Target, a cysteine-rich CPCC domain-containing protein from Stappiaceae: MNRQTACKCCGYNTIGPEGDDSYEICPVCFWEADPVQNANPEFAGGANVPSPDEARRTFSAIGACEPRFLEQVRMPHFTEFPENN

Starting nanobody, numbered sequentially along the chain: QVQLVESGGGLVQAGGSLRLSCAASGFTDNNQITYWYRQAPGKEREWVAAIGQAPDVRRYADSVKGRFTISRDNAKNTVYLQMNSLKPEDTAVYYCNVHDFLSSGRSEHYWGQGTQVTVSA

Predicted starting complex, target first:
Amino acid sequence: MNRQTACKCCGYNTIGPEGDDSYEICPVCFWEADPVQNANPEFAGGANVPSPDEARRTFSAIGACEPRFLEQVRMPHFTEFPENN
Amino acid sequence: QVQLVESGGGLVQAGGSLRLSCAASGFTDNNQITYWYRQAPGKEREWVAAIGQAPDVRRYADSVKGRFTISRDNAKNTVYLQMNSLKPEDTAVYYCNVHDFLSSGRSEHYWGQGTQVTVSA
């Protein structure tokens, strides 16, 4: 079974096995898996406008990596929790 | 160190109400998202409601909108789920989950042991 990988913004297992450089968009927080941003927590202005650090703070407050995605995100499925991968 | 304790479940007739509590202890920061999930026998655990750190950020599953209200009492470090107009299909074990955002930049996830809600016709 191909194991999902954790989104660097929200931490849920929503990204395919190619992981941090896949450019997939996490359905839970809408973070795009940009390899430069994923490797550099303070790097803003890649595939995502906010840096990973900024995006994590926004997710903790409102449940999306940016306010503009609030109507597009979904809650994590139980299988996407880190302990269930 | 960290503990979540759900309470408030029970047996109630259809149309009735229950209030669930998720009391949290042992957290070092006030940067959490709290979720309620539920699991009926033979079904997958499903999301019900969420409340972010900002108190006005609340989300609900379509199946419970207008009937359930999530709220937070920061002084008691407790999240509530007010469940009104209960239906037999709301019968499930209800779990709270806390996604804790640590100052180190790490996240931790905690589950309670669950509280049973049974809604009779």
């Amino acid at each position: 079974m191909n194991r999902q990988t954790a989104c660097k913004c929200c931490g849920y297992n929503t990204i395919g096995p190619e992981g941090d450089d896949s450019y997939e968009i996490c359905p839970v927080c809408f973070w795009e898996a940009d390899p430069v941003q994923n490797a550099n927590p303070e790097f803003a202005g890649g595939a995502n406008v906010p840096s990973p650090d900024e995006a994590r703070r926004t997710f903790s407050a409102i449940g999306a990596c940016e306010p503009r995605f609030l109507e597009q995100v979904r809650m994590p499925h139980f299988t996407e929790f880190p302990e269930n991968n | 160190q960290v503990q979540l304790v759900e309470s408030g479940g029970g047996l109630v007739q259809a149309g009735g109400s229950l209030r669930l509590s998720c009391a949290a202890s042992g957290f070092t920061d006030n940067n959490q998202i709290t979720y309620w999930y539920r699991q009926a026998p033979g079904k997958e655990r499903e999301w019900v409601a969420a409340i972010g750190q900002a108190p006005d950020v609340r989300r609900y599953a379509d199946s419970v909108k207008g009937r359930f209200t999530i709220s937070r009492d920061n002084a008691k470090n407790t999240v509530y789920l007010q469940m009104n107009s209960l239906k037999p299909e709301d019968t499930a074990v209800y779990y709270c989950n806390v996604h804790d955002f640590l100052s180190s930049g790490r996240s931790e996830h905690y589950w309670g042991q669950g509280t049973q809600v049974t809604v009779s016709a």

Every structure here, and every gain, loss or lack of effect, is computed rather than measured.

## Step 1

Binder Asn31 hydrogen-bonds to target Ser60, Ile33 packs against target Phe59 and Ser60, Ala50 grazes target Met75, and His109 lies against target Tyr12 and Pro82. What do N31Q, I33Y, A50V and H109K do together?

Prediction: Binding is expected to fall sharply, and no reliable pose emerges. Larger side chains may crowd the interface, but no single mutation can be blamed. The starting design remains the parent sequence.

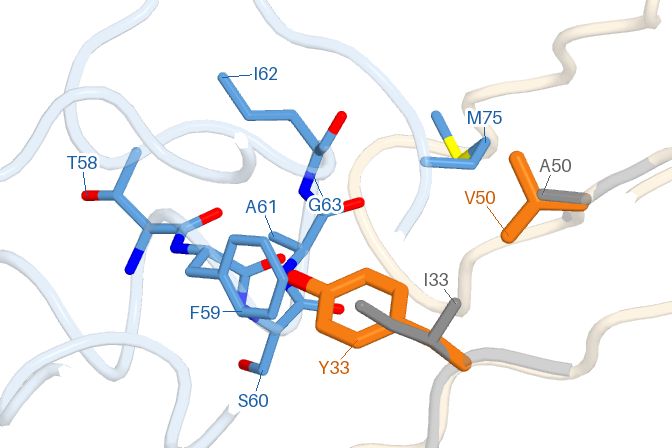
I33Y and A50V overlaid on the earlier pose near target Phe59, Ser60 and Met75, with old side chains gray, new ones orange and target residues blue. Only one of the repeated predictions is pictured each time, with dashes for its possible hydrogen bonds; a bond that most other predictions lack is treated as absent in the text.

## Step 2

In CDR2, binder Arg59 hydrogen-bonds to the backbone of target Leu70 and rests on target Met75. What follows from R59L?

Prediction: Predicted binding is greatly reduced, with no dependable placement. Leucine is shorter and its side chain cannot hydrogen-bond, which probably matters here.

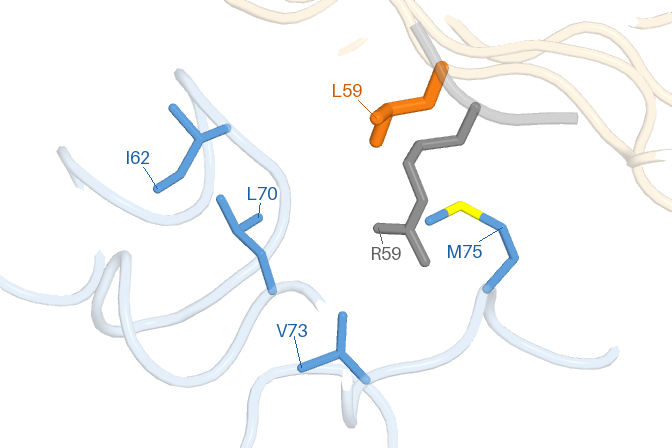
R59L near target Leu70 and Met75.

## Step 3

Binder Phe101, in CDR3, sits against target Phe59 and Ser60. What is the effect of F101Y?

Prediction: The mutation is expected to hurt. The pose is uncertain, but the only addition is a hydroxyl, suggesting that this site prefers a nonpolar ring.

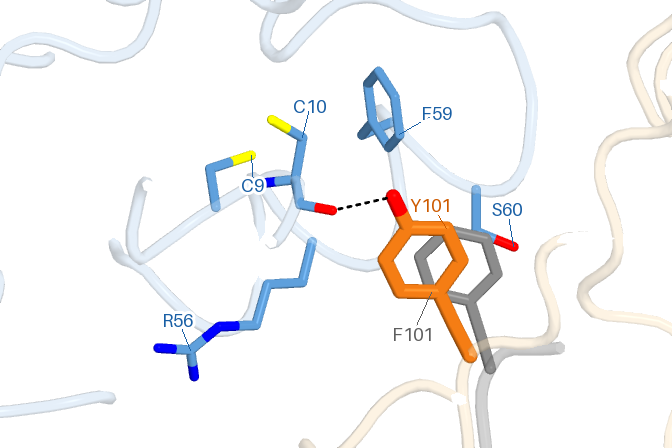
F101Y near target Cys10, Phe59 and Ser60.

## Step 4

Binder His99, in CDR3, both packs against and hydrogen-bonds to target Tyr12. How does H99V fare?

Prediction: By the model, the variant is much less likely to bind, and it finds no convincing pose. Valine offers neither a flat ring nor a polar group, and Tyr12 may need both.

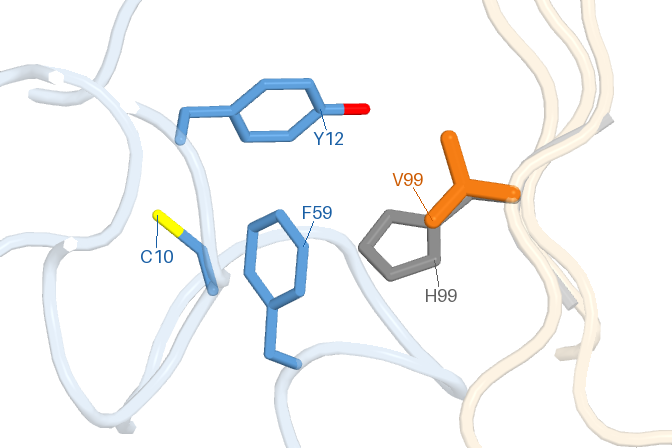
H99V beside target Tyr12.

## Step 5

Binder Ile33 contacts target Phe59 and Ser60, while Tyr35 hydrogen-bonds to target Tyr12 and lies against Met75 and Pro76. Binder Gly52 skims target Ala61, and Asn97 meets target Phe81. What happens with I33T, Y35W, G52R and N97S?

Prediction: Predicted binding drops steeply, leaving no trustworthy pose. Losing the Tyr35 hydroxyl is one possible cause among several.

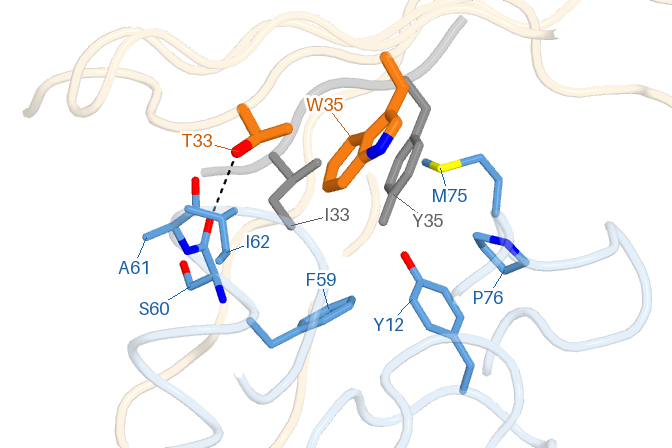
Y35W and I33T near target Tyr12, Phe59 and Met75.

## Step 6

Binder Val57, in CDR2, touches target Ile62. What does V57Y do?

Prediction: Predicted binding is greatly improved, and this variant becomes the parent sequence. Tyr57 spreads across target Ala61, Ile62, Gly63 and Met75, and binder Ala50 now packs against that methionine. The broad ring probably covers hydrophobic surface beyond valine's reach.

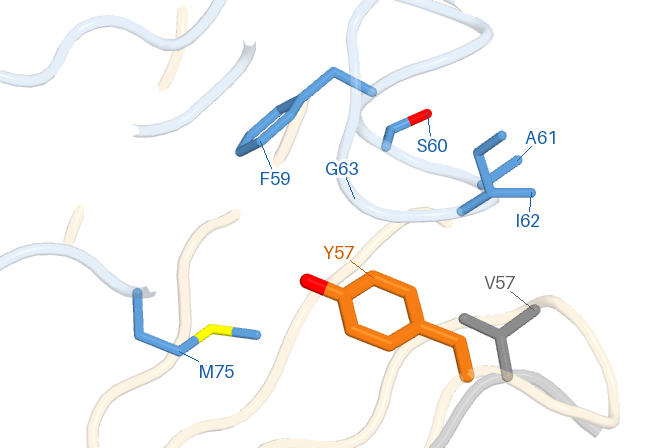
V57Y near target Ala61, Ile62, Gly63 and Met75.

## Step 7

With Tyr57 in place, binder Phe101 still rests on target Phe59 and Ser60. How does F101Y behave here?

Prediction: It is expected to hurt badly. Tyr101 keeps target Phe59, packs against Cys10 and hydrogen-bonds to its backbone, but leaves Ser60. The hydroxyl may draw the ring out of a better position.

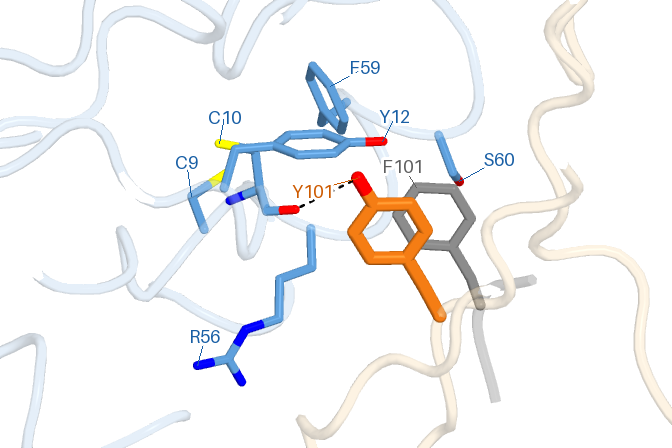
F101Y among target Cys10, Phe59 and Ser60.

## Step 8

Binder Gly105, in CDR3, only brushes target Arg56. What comes of G105F?

Prediction: The mutation is expected to help, and it joins the parent sequence. Phe105 nestles against target Lys8, Asn38, Pro41 and Pro52. Binder Ser104 gains contact with target Pro41, and binder Gln53 with target Ser60. The ring seems to extend the interface onto proline rings and the nonpolar stretch of a lysine.

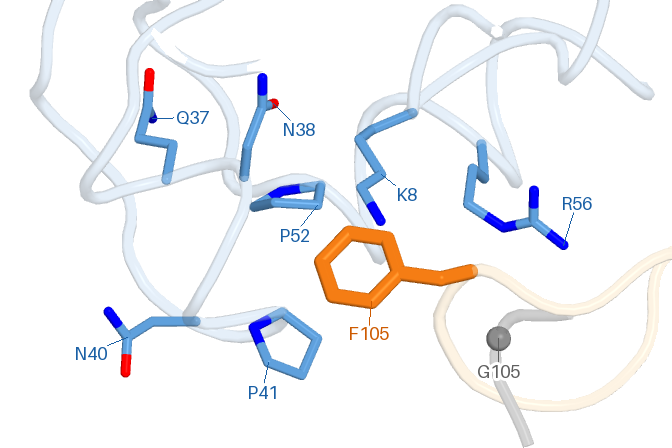
G105F near target Lys8, Asn38, Pro41 and Pro52.

## Step 9

Binder Ser103, in CDR3, makes only glancing contact with target Arg56. What is the effect of S103N?

Prediction: Predicted binding is essentially unchanged, so the parent sequence stays. Asn103 is just as peripheral, which probably explains the indifference.

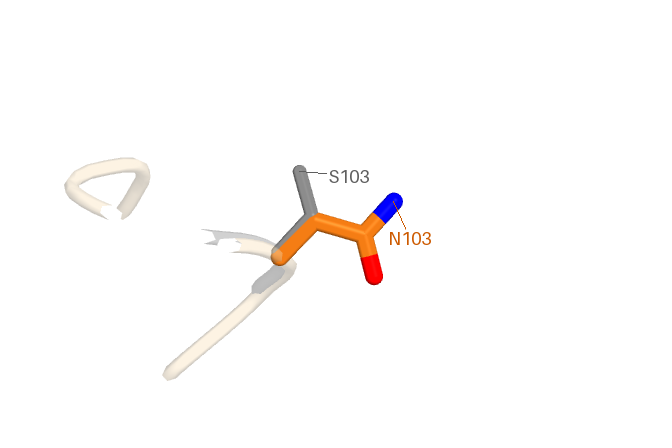
S103N, with no target residue near enough to draw.

## Step 10

Binder Ala50 touches target Met75, and Tyr57 covers target Ala61 to Gly63 and Met75. Binder Leu102 grazes target Arg56, while Ser104 meets target Pro41 and hydrogen-bonds to Asp53. What do A50D, Y57S, L102V and S104D do?

Prediction: The model makes binding far less likely and settles on no reliable pose. Removing the Tyr57 ring, or placing negative charges beside target Met75 and Asp53, could each contribute.

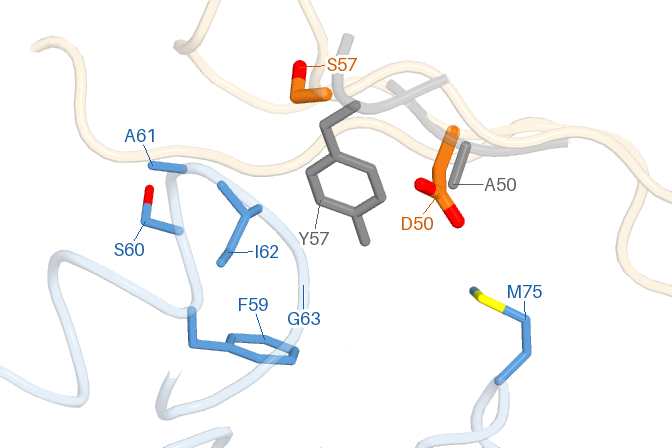
Y57S and A50D near target Ile62 and Met75.

## Step 11

Binder Tyr35 engages target Tyr12, Met75 and Pro76, and Tyr57 covers the patch around target Ile62. Binder Phe101 meets target Phe59 and Ser60, and the Arg106 backbone hydrogen-bonds to target Arg56. How do Y35R, Y57N, F101G and R106H fare?

Prediction: Predicted binding is much reduced. Arg35 keeps most of tyrosine's contacts, but Asn57 and Gly101 merely hydrogen-bond, to the target's Ile62 backbone and Ser60 respectively. His106 has no lasting contact, and binder Ile33 loses its packing. Hydrogen bonds seem a poor substitute for the lost rings, though the mutations cannot be separated.

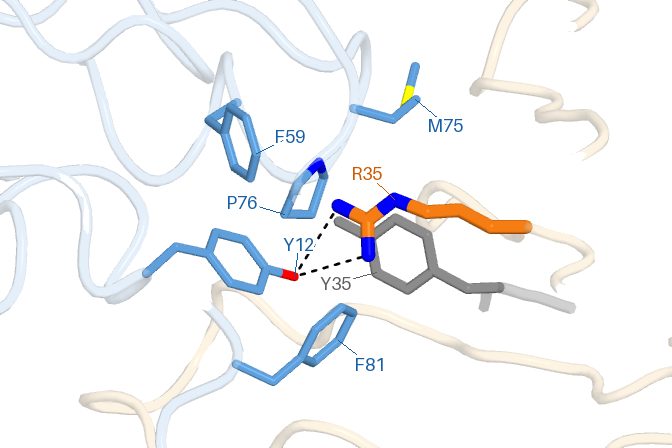
Y35R near target Tyr12, Met75 and Pro76.

## Step 12

Binder Tyr57 spans target Ala61, Ile62, Gly63 and Met75. What does Y57R do alone?

Prediction: It is expected to hurt severely. Arg57 keeps target Ile62 and reaches Leu70, but gives up the rest. A flexible, charged chain probably suits this hydrophobic patch less well than a ring.

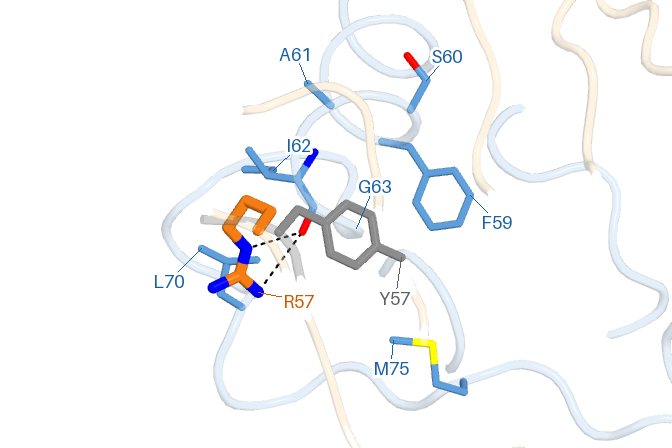
Y57R near target Ile62, Leu70 and Met75.

## Step 13

Binder Tyr35 engages target Tyr12, Met75 and Pro76, and Arg59 also touches that methionine. Binder Phe101 meets target Phe59 and Ser60, and Ser104 contacts target Pro41 and Asp53. What follows from Y35S, R59K, F101Y and S104P?

Prediction: Predicted binding falls heavily, without a credible pose. F101Y is already unfavorable alone, so this says little about the other mutations.

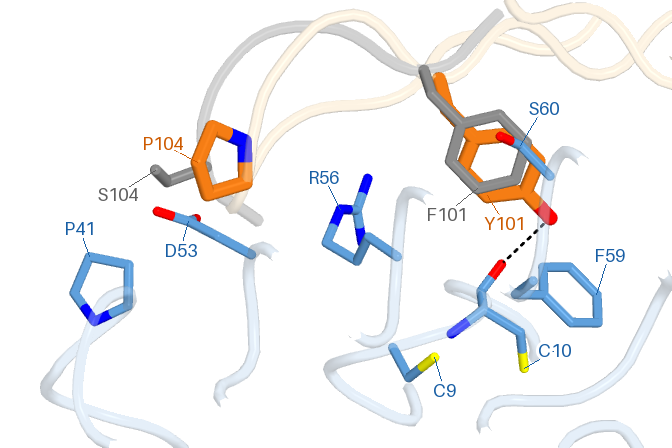
F101Y and S104P near target Pro41, Asp53 and Phe59.

## Step 14

The parent sequence now carries Phe105, and binder Phe101 still lies against target Phe59 and Ser60. What does F101Y alone do in this setting?

Prediction: The variant is far less likely to bind, by the model. Tyr101 hydrogen-bonds to the target's Cys10 backbone and packs against Cys10, Arg56 and Phe59. Binder Asn31 and Ile33 lose their hold on target Ser60, and Ile33 also leaves target Phe59. Accommodating the hydroxyl apparently disturbs CDR1.

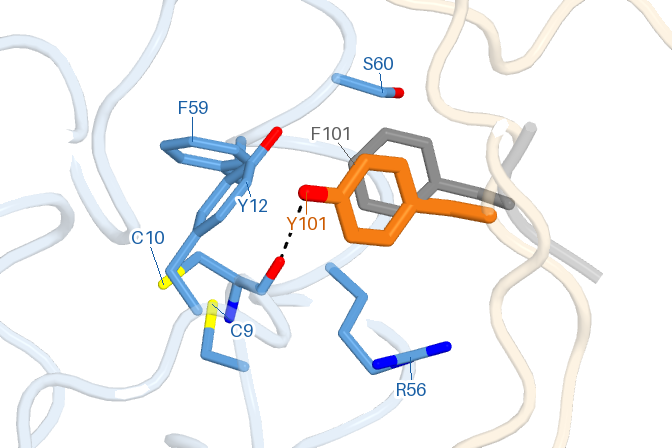
F101Y near target Cys10, Arg56 and Phe59.

## Step 15

In CDR1, binder Asn31 hydrogen-bonds to target Ser60, which Gln32 grazes. In CDR2, Gly52 skims target Ser60 and Ala61, while Ala54 packs against Ala61 and shares a backbone hydrogen bond with it. What do N31D, Q32S, G52P and A54D do?

Prediction: Predicted binding is improved, and all four enter the parent sequence. Binder Pro52 packs against target Ala61 and Ile62, Asp54 keeps the backbone bond, and Asp31 and Ser32 only brush target Ser60. Binder Tyr57 now lies on target Ile62 and Leu70, leaving its other partners. Proline may fill space and stiffen the loop, but its share is not isolated.

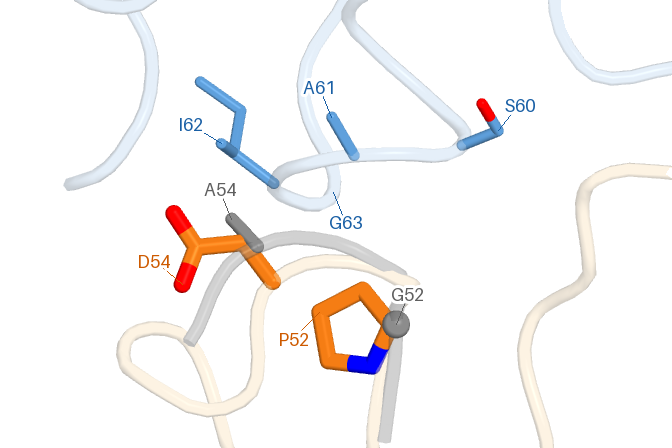
G52P and A54D near target Ala61 and Ile62.

## Step 16

Binder Asn97, at the base of CDR3, rests against target Phe81. How does N97F fare?

Prediction: The mutation is expected to hurt. Phe97 touches target Tyr12 and Phe81, but binder His109 loses both. The larger ring probably displaces a useful neighbor.

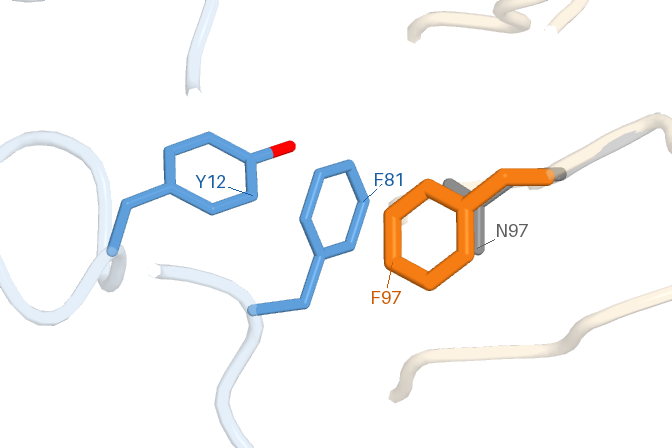
N97F beside target Tyr12 and Phe81.

## Step 17

Binder Pro52 sits against target Ala61 and Ile62. What comes of P52Y?

Prediction: Predicted binding stays about level, and proline is kept. Tyr52 adds target Gly63, but binder Tyr57 loses target Leu70 and binder Arg59 loses target Met75. Gains and losses may cancel.

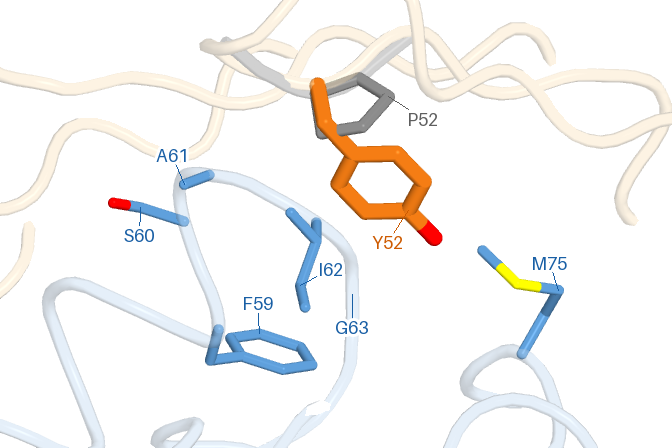
P52Y near target Ala61, Ile62 and Gly63.

## Step 18

Binder Gln53, in CDR2, packs against target Ser60, and their backbones hydrogen-bond. What does Q53R do?

Prediction: The model sees little difference, so glutamine stays. Arg53 keeps those contacts, touches target Ala61, and adds hydrogen bonds to target Ser60 and the target's Arg57 backbone. The contacts do not explain why no gain follows.

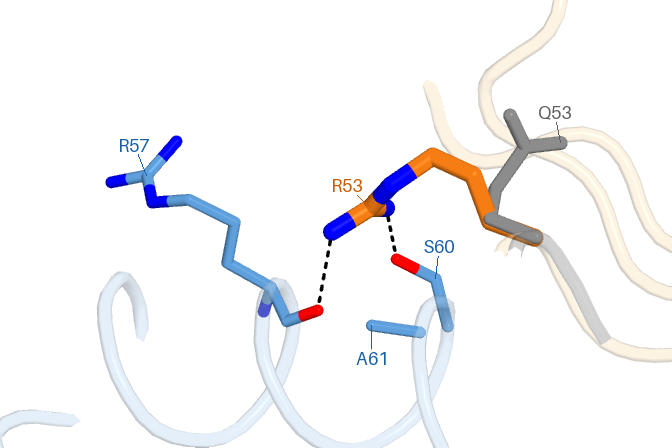
Q53R near target Arg57, Ser60 and Ala61.

## Step 19

Binder Asp54 shares a backbone hydrogen bond with target Ala61. What is the effect of D54E?

Prediction: Predicted binding is about the same, and aspartate remains. Glu54 keeps the bond and adds packing against target Ala61 and Ile62. The backbone probably matters more here than side-chain length.

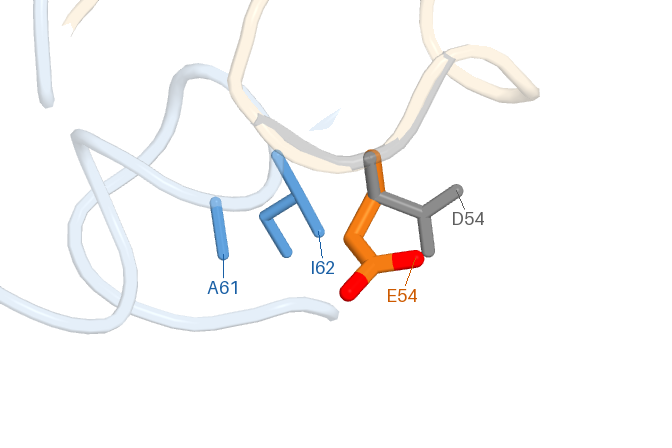
D54E beside target Ala61 and Ile62.

## What the predictions favor

The best design comes from step 15 and carries N31D, Q32S, G52P, A54D, V57Y and G105F. Its predicted binding is greatly improved over the start, with a confidently modelled interface.

Final sequence: QVQLVESGGGLVQAGGSLRLSCAASGFTDNDSITYWYRQAPGKEREWVAAIPQDPDYRRYADSVKGRFTISRDNAKNTVYLQMNSLKPEDTAVYYCNVHDFLSSFRSEHYWGQGTQVTVSA

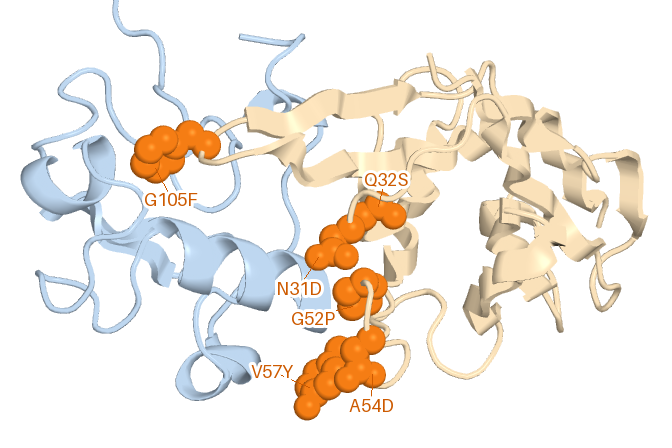
The final complex, with the target pale blue, the binder pale orange and side chains that differ from the start as orange spheres.

The predictions favor aromatic rings at two binder positions: Tyr57 on the hydrophobic patch around target Ile62, and Phe105 against target Lys8, Asn38, Pro41 and Pro52. They also favor keeping binder Phe101 on target Phe59 and Ser60, His99 as a polar ring beside target Tyr12, and the long, hydrogen-bonding Arg59 by target Leu70 and Met75.

Binder Ile33 and Tyr35 add contacts, as do framework Tyr37, Arg45, Trp47 and Trp111 along the target's Met75 to Glu83 stretch, though none is tested alone. Binder positions 52, 53, 54 and 103 tolerate the single mutations tried.

The model disfavors tyrosine at binder position 101, a bulky ring at 97, arginine in place of Tyr57, and aliphatic replacements for Arg59 or His99. Overall, it rewards covering more nonpolar surface without displacing neighbors, while extra hydrogen bonds alone bring no clear predicted gain.